Engineer: The site pairs exposed hydrophobic side chains with charged ones, along strands whose backbone also offers hydrogen bonds. How does a nanobody cover the greasy parts while satisfying the polar groups? The target is the bacterial sporulation protein YabP.

Target sequence: MAEEKKKGRHTLNMEERERVRIGGVMEVLSFDEDGIMMETTCGLLLLKGAGMHIGKLDLEAGDVVVDGSIDSMTYSDGTLAEKHSILGRLFR

Starting nanobody: QVQLVESGGGLVQAGGSLRLSCAASGFSISDYVMYWYRQAPGKEREWVAAINPSGSSAEYADSVKGRFTISRDNAKNTVYLQMNSLKPEDTAVYYCYVPAGSKYWGQGTQVTVSA

Folding the sequences together gives this model.
Amino acid sequence: MAEEKKKGRHTLNMEERERVRIGGVMEVLSFDEDGIMMETTCGLLLLKGAGMHIGKLDLEAGDVVVDGSIDSMTYSDGTLAEKHSILGRLFR
Amino acid sequence: QVQLVESGGGLVQAGGSLRLSCAASGFSISDYVMYWYRQAPGKEREWVAAINPSGSSAEYADSVKGRFTISRDNAKNTVYLQMNSLKPEDTAVYYCYVPAGSKYWGQGTQVTVSA
């Protein structure tokens, strides 16, 4: 497979802690109403909150929109071991 | 080699129902979020639904929420889309999708909803 395509620029824009528009999303690794884990071009991104829902999910463009109450946004380097540890603790 | 094969499309009257299937091979879907997208003639492909790896949570585009249900049977390596209360604007080619290292798309199944 050719790797010449770069993922889009990672961006994050939050409005009122109720809507987050995220660019540069490579994959959504898991989700529920309390947590959404995404792989981005800048690492793993964990959104935590309440009543969260994905309103737009366009992985060809790398765009995700999340609506709900946003409590935190945490990045990590995204090693395979870190992905499994985080997923196991947060998305039982 | 990874392959996604959709089936279950067809012609249906408005208000009717269809159930789409997506059979996966070459990998196990149990580790991945699985997706349905659709593309109407002359339009960009749009997201329809997503389901988390265990099947415990699902998300839907606003245009289909309450009418469509995504599900999975990980033992059969298959994802489904139950489409109820179909409208002419649901007419499209429906694609199964997974971003498992690379972007894998099925070949699509045509859904046509007549007035």
């Amino acid at each position: 497979m050719a790797e010449e395509k770069k993922k889009g620029r990672h961006t994050l824009n939050m409005e009122e802690r109720e809507r987050v528009r995220i660019g540069g999303v490579m994959e959504v690794l898991s989700f529920d109403e309390d947590g959404i884990m995404m792989e981005t071009t800048c690492g793993l991104l964990l959104l935590k909150g309440a009543g969260m829902h994905i309103g737009k999910l366009d992985l060809e463009a790398g765009d995700v929109v999340v609506d709900g109450s946003i409590d935190s946004m945490t990045y990590s380097d995204g090693t395979l071991a870190e992905k499994h540890s985080i997923l196991g603790r947060l998305f039982r | 080699q990874v392959q996604l094969v959709e089936s279950g499309g067809g012609l249906v009257q408005a208000g009717g129902s269809l159930r789409l299937s997506c059979a996966a091979s070459g990998f196990s879907i149990s580790d991945y979020v699985m997706y349905w997208y659709r593309q109407a003639p002359g339009k960009e492909r749009e997201w329809v639904a997503a389901i988390n790896p265990s099947g415990s949570s699902a998300e839907y585009a606003d245009s289909v929420k309450g009418r469509f249900t995504i599900s999975r049977d990980n033992a059969k390596n298959t994802v489904y889309l139950q489409m109820n209360s179909l409208k002419p604007e649901d007419t499209a080619v429906y694609y199964c999708y997974v971003p498992a290292g690379s972007k894998y798309w099925g070949q699509g199944t045509q859904v046509t909803v007549s007035a």

Analyst: The structures and outcomes here are all computational predictions, with no binding measurements behind them. Numbering is sequential along each chain, not by an antibody scheme.

At the start, the binder's Val33, Ala50, Asn52, Ser57 and Glu59 gather around the target's Phe31. The binder's Tyr35 covers target Leu57 and Leu59, while its Trp47 lies against target Lys56 and Leu57. Each candidate is compared with the incumbent, the best design so far.

Engineer: What does the replacement P99A do in CDR3?

Analyst: It scores below the starting design, which remains the incumbent. Pro99 rests against the target's Glu27, but with alanine the nanobody docks differently and Ala99 meets target Asp67. Proline restricts the backbone, so losing it may free the loop to settle elsewhere.

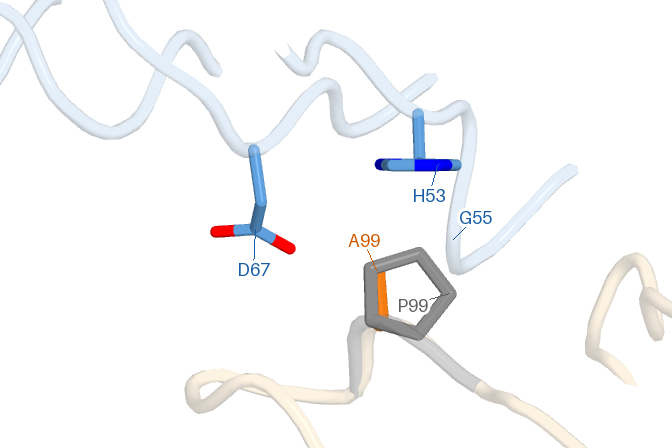
P99A near target His53, Gly55 and Asp67, with the old binder laid onto the new pose; the old side chain is gray, the new one orange and the target's residues blue. Only one of the repeated predictions is pictured each time, with dashes for its possible hydrogen bonds; the discussion ignores those that don't recur across predictions.

Engineer: And E59P, in CDR2?

Analyst: Predicted binding is reduced. The binder's Glu59 touches target Phe31, His53 and Ile54, and hydrogen-bonds to His53 and the Ile54 backbone. Proline's side chain can make neither bond and may also distort the local backbone. No reliable docking emerges, so its own contacts are unknown.

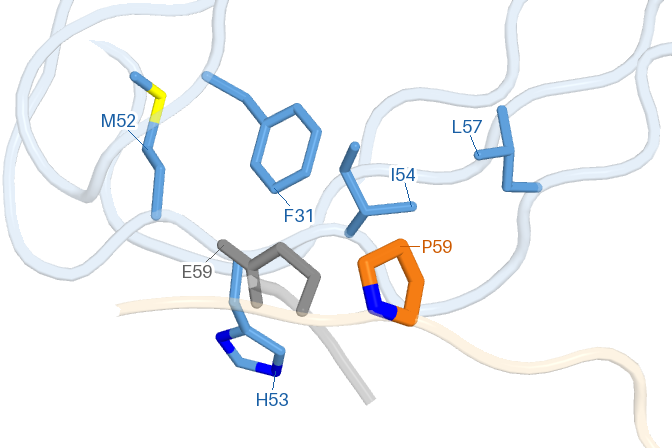
E59P with target Phe31, Met52, His53, Ile54 and Leu57.

Engineer: How does N52R fare in the same loop?

Analyst: It is expected to be a much weaker binder. Asn52 lies against the target's Phe31 and hydrogen-bonds to its backbone. Arginine can donate hydrogen bonds too, but probably reaches too far for this close approach. The complex has no dependable arrangement.

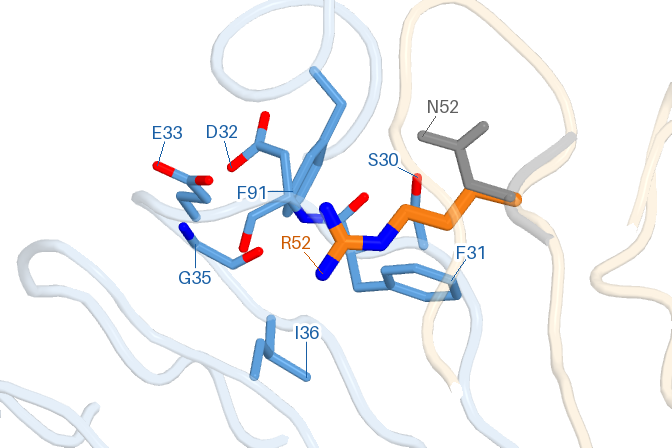
N52R laid onto the earlier design's pose, with target Ser30, Phe31, Asp32, Glu33, Gly35, Ile36 and Phe91.

Engineer: What about N52T?

Analyst: That is inferior by the score, and its placement on the target is also uncertain. Threonine is small and polar, so excess length cannot be the whole story at this position. Its hydroxyl may be unable to reach the target's Phe31 backbone as the asparagine amide does. The starting design stays.

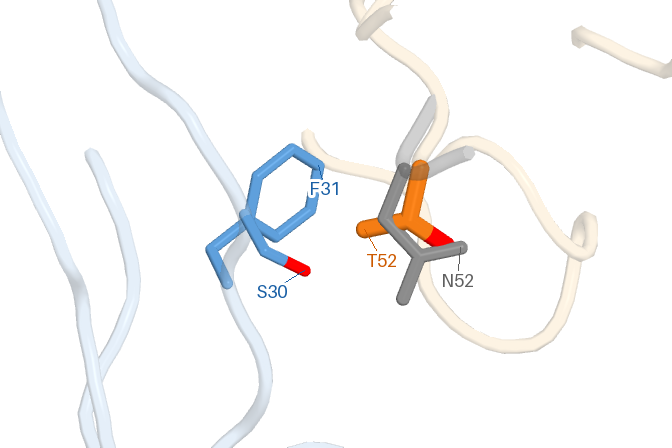
N52T laid onto the earlier design's pose, with target Ser30 and Phe31.

Engineer: What happens with Y32K, in CDR1?

Analyst: Predicted binding is improved, and this candidate becomes the incumbent. Tyr32 has no consistent contact with the target, whereas Lys32 just grazes its Glu27. A positive charge near that carboxylate plausibly helps, though the contact is too marginal to make this certain.

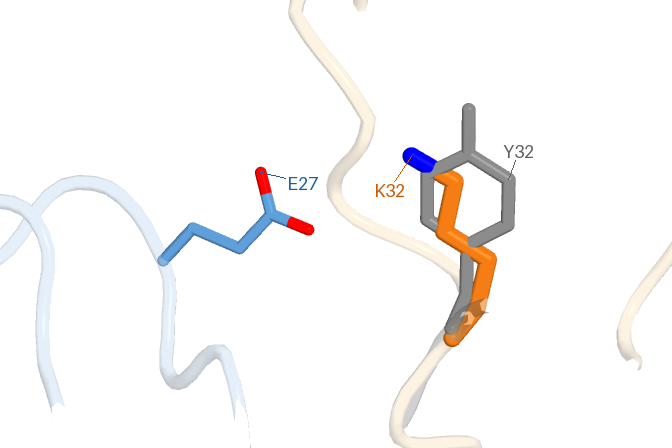
Y32K with target Glu27.

Engineer: How does P99A do on this background?

Analyst: Here it scores above the incumbent and is carried forward. Ala99 sits against the target's Glu27, as proline does, and the binder's Lys103 no longer lies near the like charge of target Lys7, which may relieve some repulsion. The same replacement loses alongside Tyr32, so I infer that Lys32 helps hold the docking in place when the proline is gone.

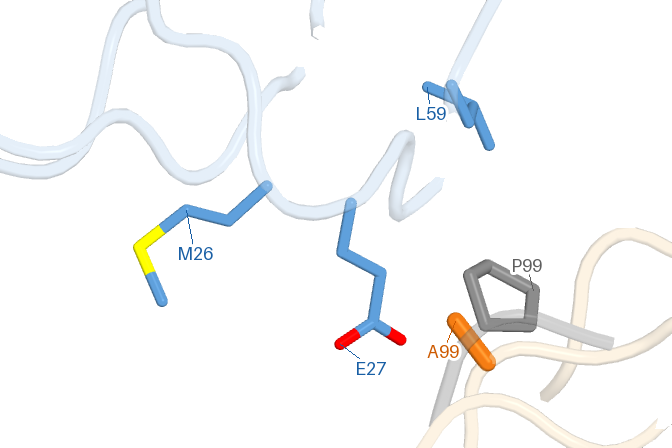
P99A with target Met26, Glu27 and Leu59.

Engineer: What does Y97F do, at the base of CDR3?

Analyst: It is predicted to be advantageous, so Phe97 joins Lys32 and Ala99 in the incumbent. Both rings lie against the target's Leu59, and the contacts alone do not explain the gain. One possibility is that removing the hydroxyl avoids burying a polar group beside a leucine.

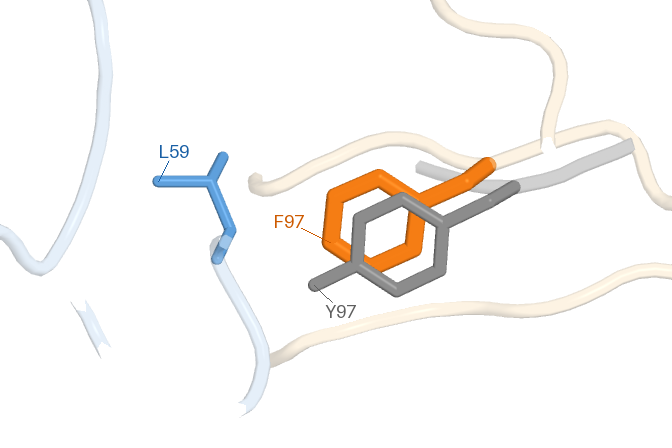
Y97F with target Leu59.

Engineer: And Y35V, at the end of CDR1?

Analyst: Predicted binding is essentially unchanged. Tyr35 spans the target's Leu57 and Leu59, while valine reaches only Leu57. The binder's Trp47 gains a contact with target Gly55, which might offset the loss. The aromatic ring seems dispensable, but with no clear gain the incumbent keeps Tyr35.

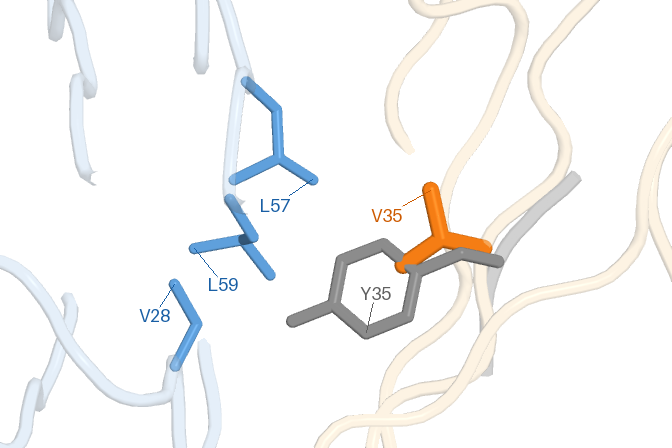
Y35V with target Val28, Leu57 and Leu59.

Engineer: What if K32Y restores the original tyrosine?

Analyst: The candidate scores far below the incumbent, where Lys32 by now forms a salt bridge with the target's Glu27. With tyrosine the nanobody sits differently, and residue 32 meets target Gly55 and Lys56. Both candidates that pair Tyr32 with Ala99 change their docking, which supports the idea that the lysine anchors this orientation.

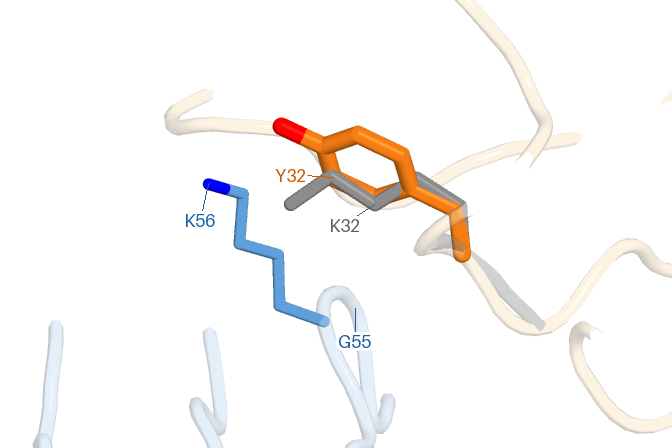
K32Y near target Gly55 and Lys56, with the old binder laid onto the new pose.

Engineer: How does S57I fare in CDR2?

Analyst: It is predicted to be severely damaging. Serine and isoleucine both touch the target's Phe31 and Asp32, so a change of partners does not account for it. The branched hydrocarbon may crowd the site or shield the Asp32 carboxylate from water.

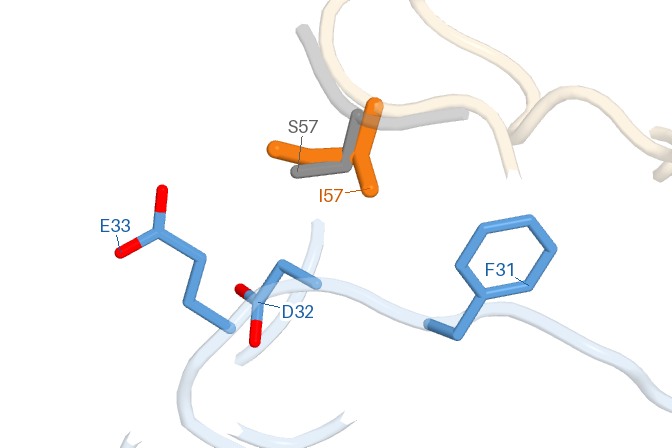
S57I with target Phe31, Asp32 and Glu33.

Engineer: What about N52W?

Analyst: By the score it is far inferior. Asn52's hydrogen bond to the target's Phe31 backbone seems hard to reproduce with a bulky indole, and the prediction settles on no trustworthy complex. With arginine, threonine and tryptophan all losing, the position appears to need both the size and the amide geometry of asparagine.

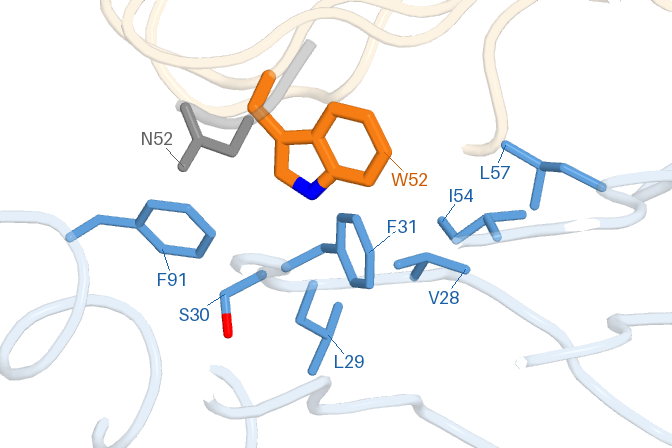
N52W with target Val28, Leu29, Ser30, Phe31, Ile54, Leu57 and Phe91.

Engineer: What does V33I do in CDR1?

Analyst: Predicted binding is sharply reduced. In the incumbent, Val33 nestles against the target's Val28, Leu29 and Phe31. Isoleucine keeps these and adds Ser30, but the binder's Pro53 loses its own contact with that serine. The fit is probably snug already, so one extra carbon may wedge the neighboring loop away.

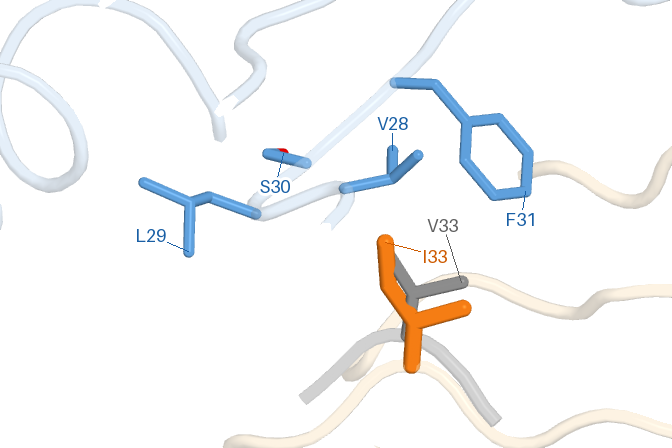
V33I with target Val28, Leu29, Ser30 and Phe31.

Engineer: And S57E?

Analyst: It is expected to be a weaker binder than the incumbent. Glutamate keeps serine's contacts with target Phe31 and Asp32, but brings a negative charge close to that aspartate. Repulsion may contribute, yet uncharged isoleucine loses too, so the shared explanation is more likely a preference for a small side chain.

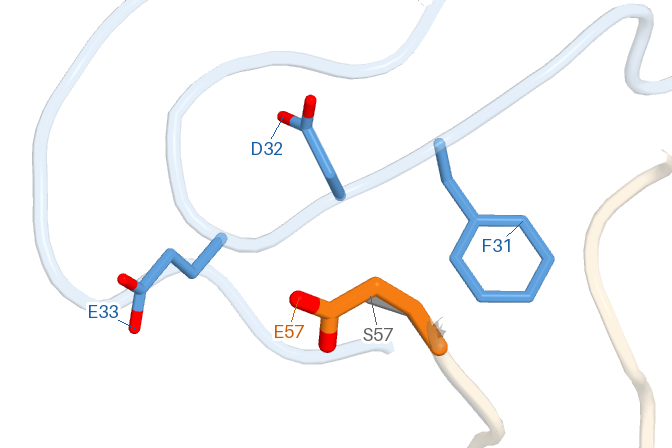
S57E with target Phe31, Asp32 and Glu33.

Engineer: How does A99R do in CDR3?

Analyst: This candidate scores below the incumbent. Ala99 touches only the target's Glu27, whereas arginine also reaches Met26 and hydrogen-bonds to its backbone. Those additions do not explain a loss. Perhaps ordering a long, flexible side chain costs more than it returns, especially with the binder's Lys32 already pairing with Glu27 in the incumbent.

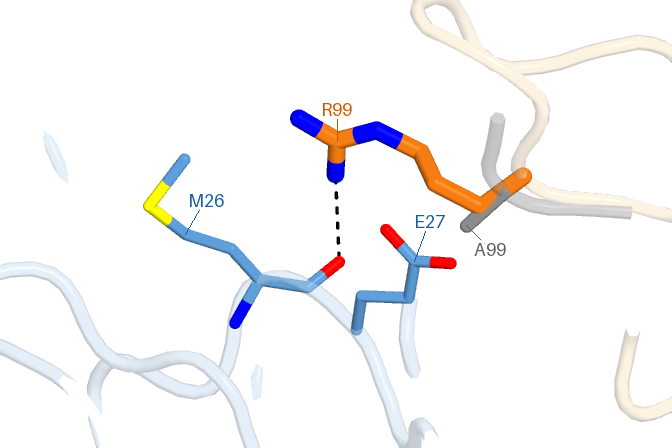
A99R with target Met26 and Glu27.

Engineer: What about A99W?

Analyst: The replacement is predicted to be damaging. Tryptophan extends alanine's contact to cover target Met26 as well as Glu27, and hydrogen-bonds to Glu27. As with arginine, more contact brings no benefit, which suggests that bulk here disturbs the fit around it. Ala99 stays.

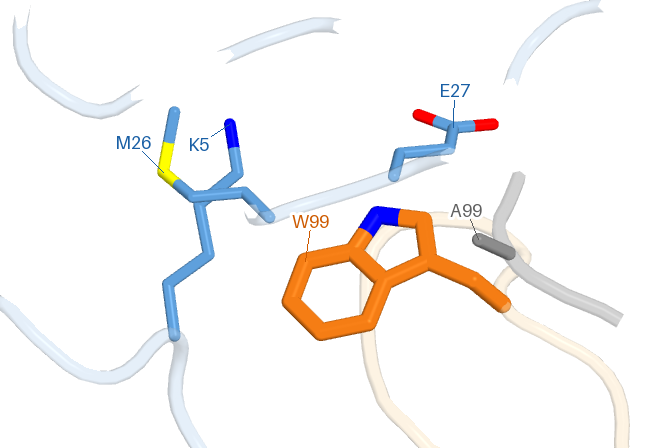
A99W with target Lys5, Met26 and Glu27.

Engineer: What does E59L do in CDR2?

Analyst: It scores far below the incumbent. Leucine still touches target Phe31 and Ile54, but gives up the glutamate's hydrogen bonds to His53 and the Ile54 backbone. Elsewhere, the binder's Tyr37 loses its bond to the target's Leu59 backbone, Trp47 leaves target Lys56, and Ser57 leaves target Asp32. Since proline also loses here, the carboxylate probably helps align the wider interface.

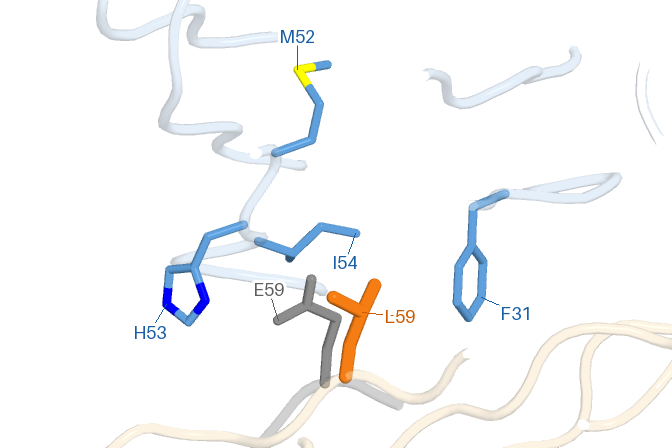
E59L with target Phe31, Met52, His53 and Ile54.

Engineer: Which design comes out best overall?

Analyst: The one carrying Y32K, Y97F and P99A. It scores far above the start, and its interface is predicted with confidence.

Final nanobody: QVQLVESGGGLVQAGGSLRLSCAASGFSISDKVMYWYRQAPGKEREWVAAINPSGSSAEYADSVKGRFTISRDNAKNTVYLQMNSLKPEDTAVYYCFVAAGSKYWGQGTQVTVSA

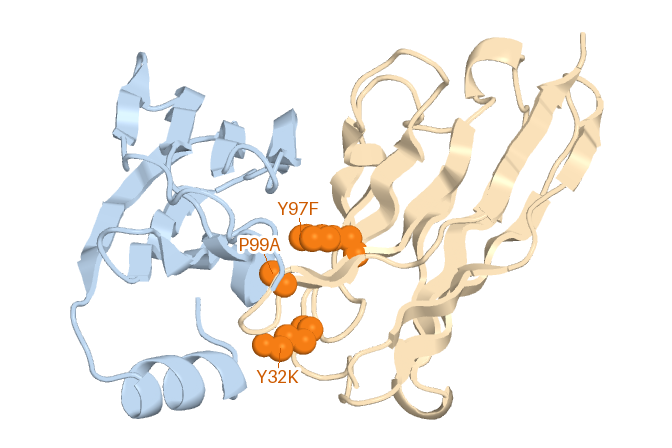
The whole final complex, with the target pale blue, the binder pale orange and the side chains that differ from the start as orange spheres.

Engineer: So what does this target want from a binder?

Analyst: The predictions favor a close fit around the target's Phe31, secured by well-placed polar groups. On the binder, that means Val33 and Ala50 for compact hydrophobic contact, a small Ser57, Asn52 bonding to the Phe31 backbone, and Glu59 bonding to target His53 and the Ile54 backbone. At the target's Glu27, they favor a positive Lys32, with a small Ala99 provided that the lysine is present.

The target's Leu57 and Leu59 suit hydrophobic cover, supplied by the binder's Trp47, Phe97 and position 35, where tyrosine and valine do about equally well. The binder's Tyr37 and Lys103 add hydrogen bonds to the target backbone there, and its Trp105 meets target Glu60, though neither these nor Ala50 and Trp47 are tested by replacement.

The predictions argue against enlarging binder positions 33, 57 or 99, giving up the hydrogen bonds of Asn52 or Glu59, or leaving Ala99 without Lys32. On this surface, a side chain that touches more of the target can still be the poorer choice.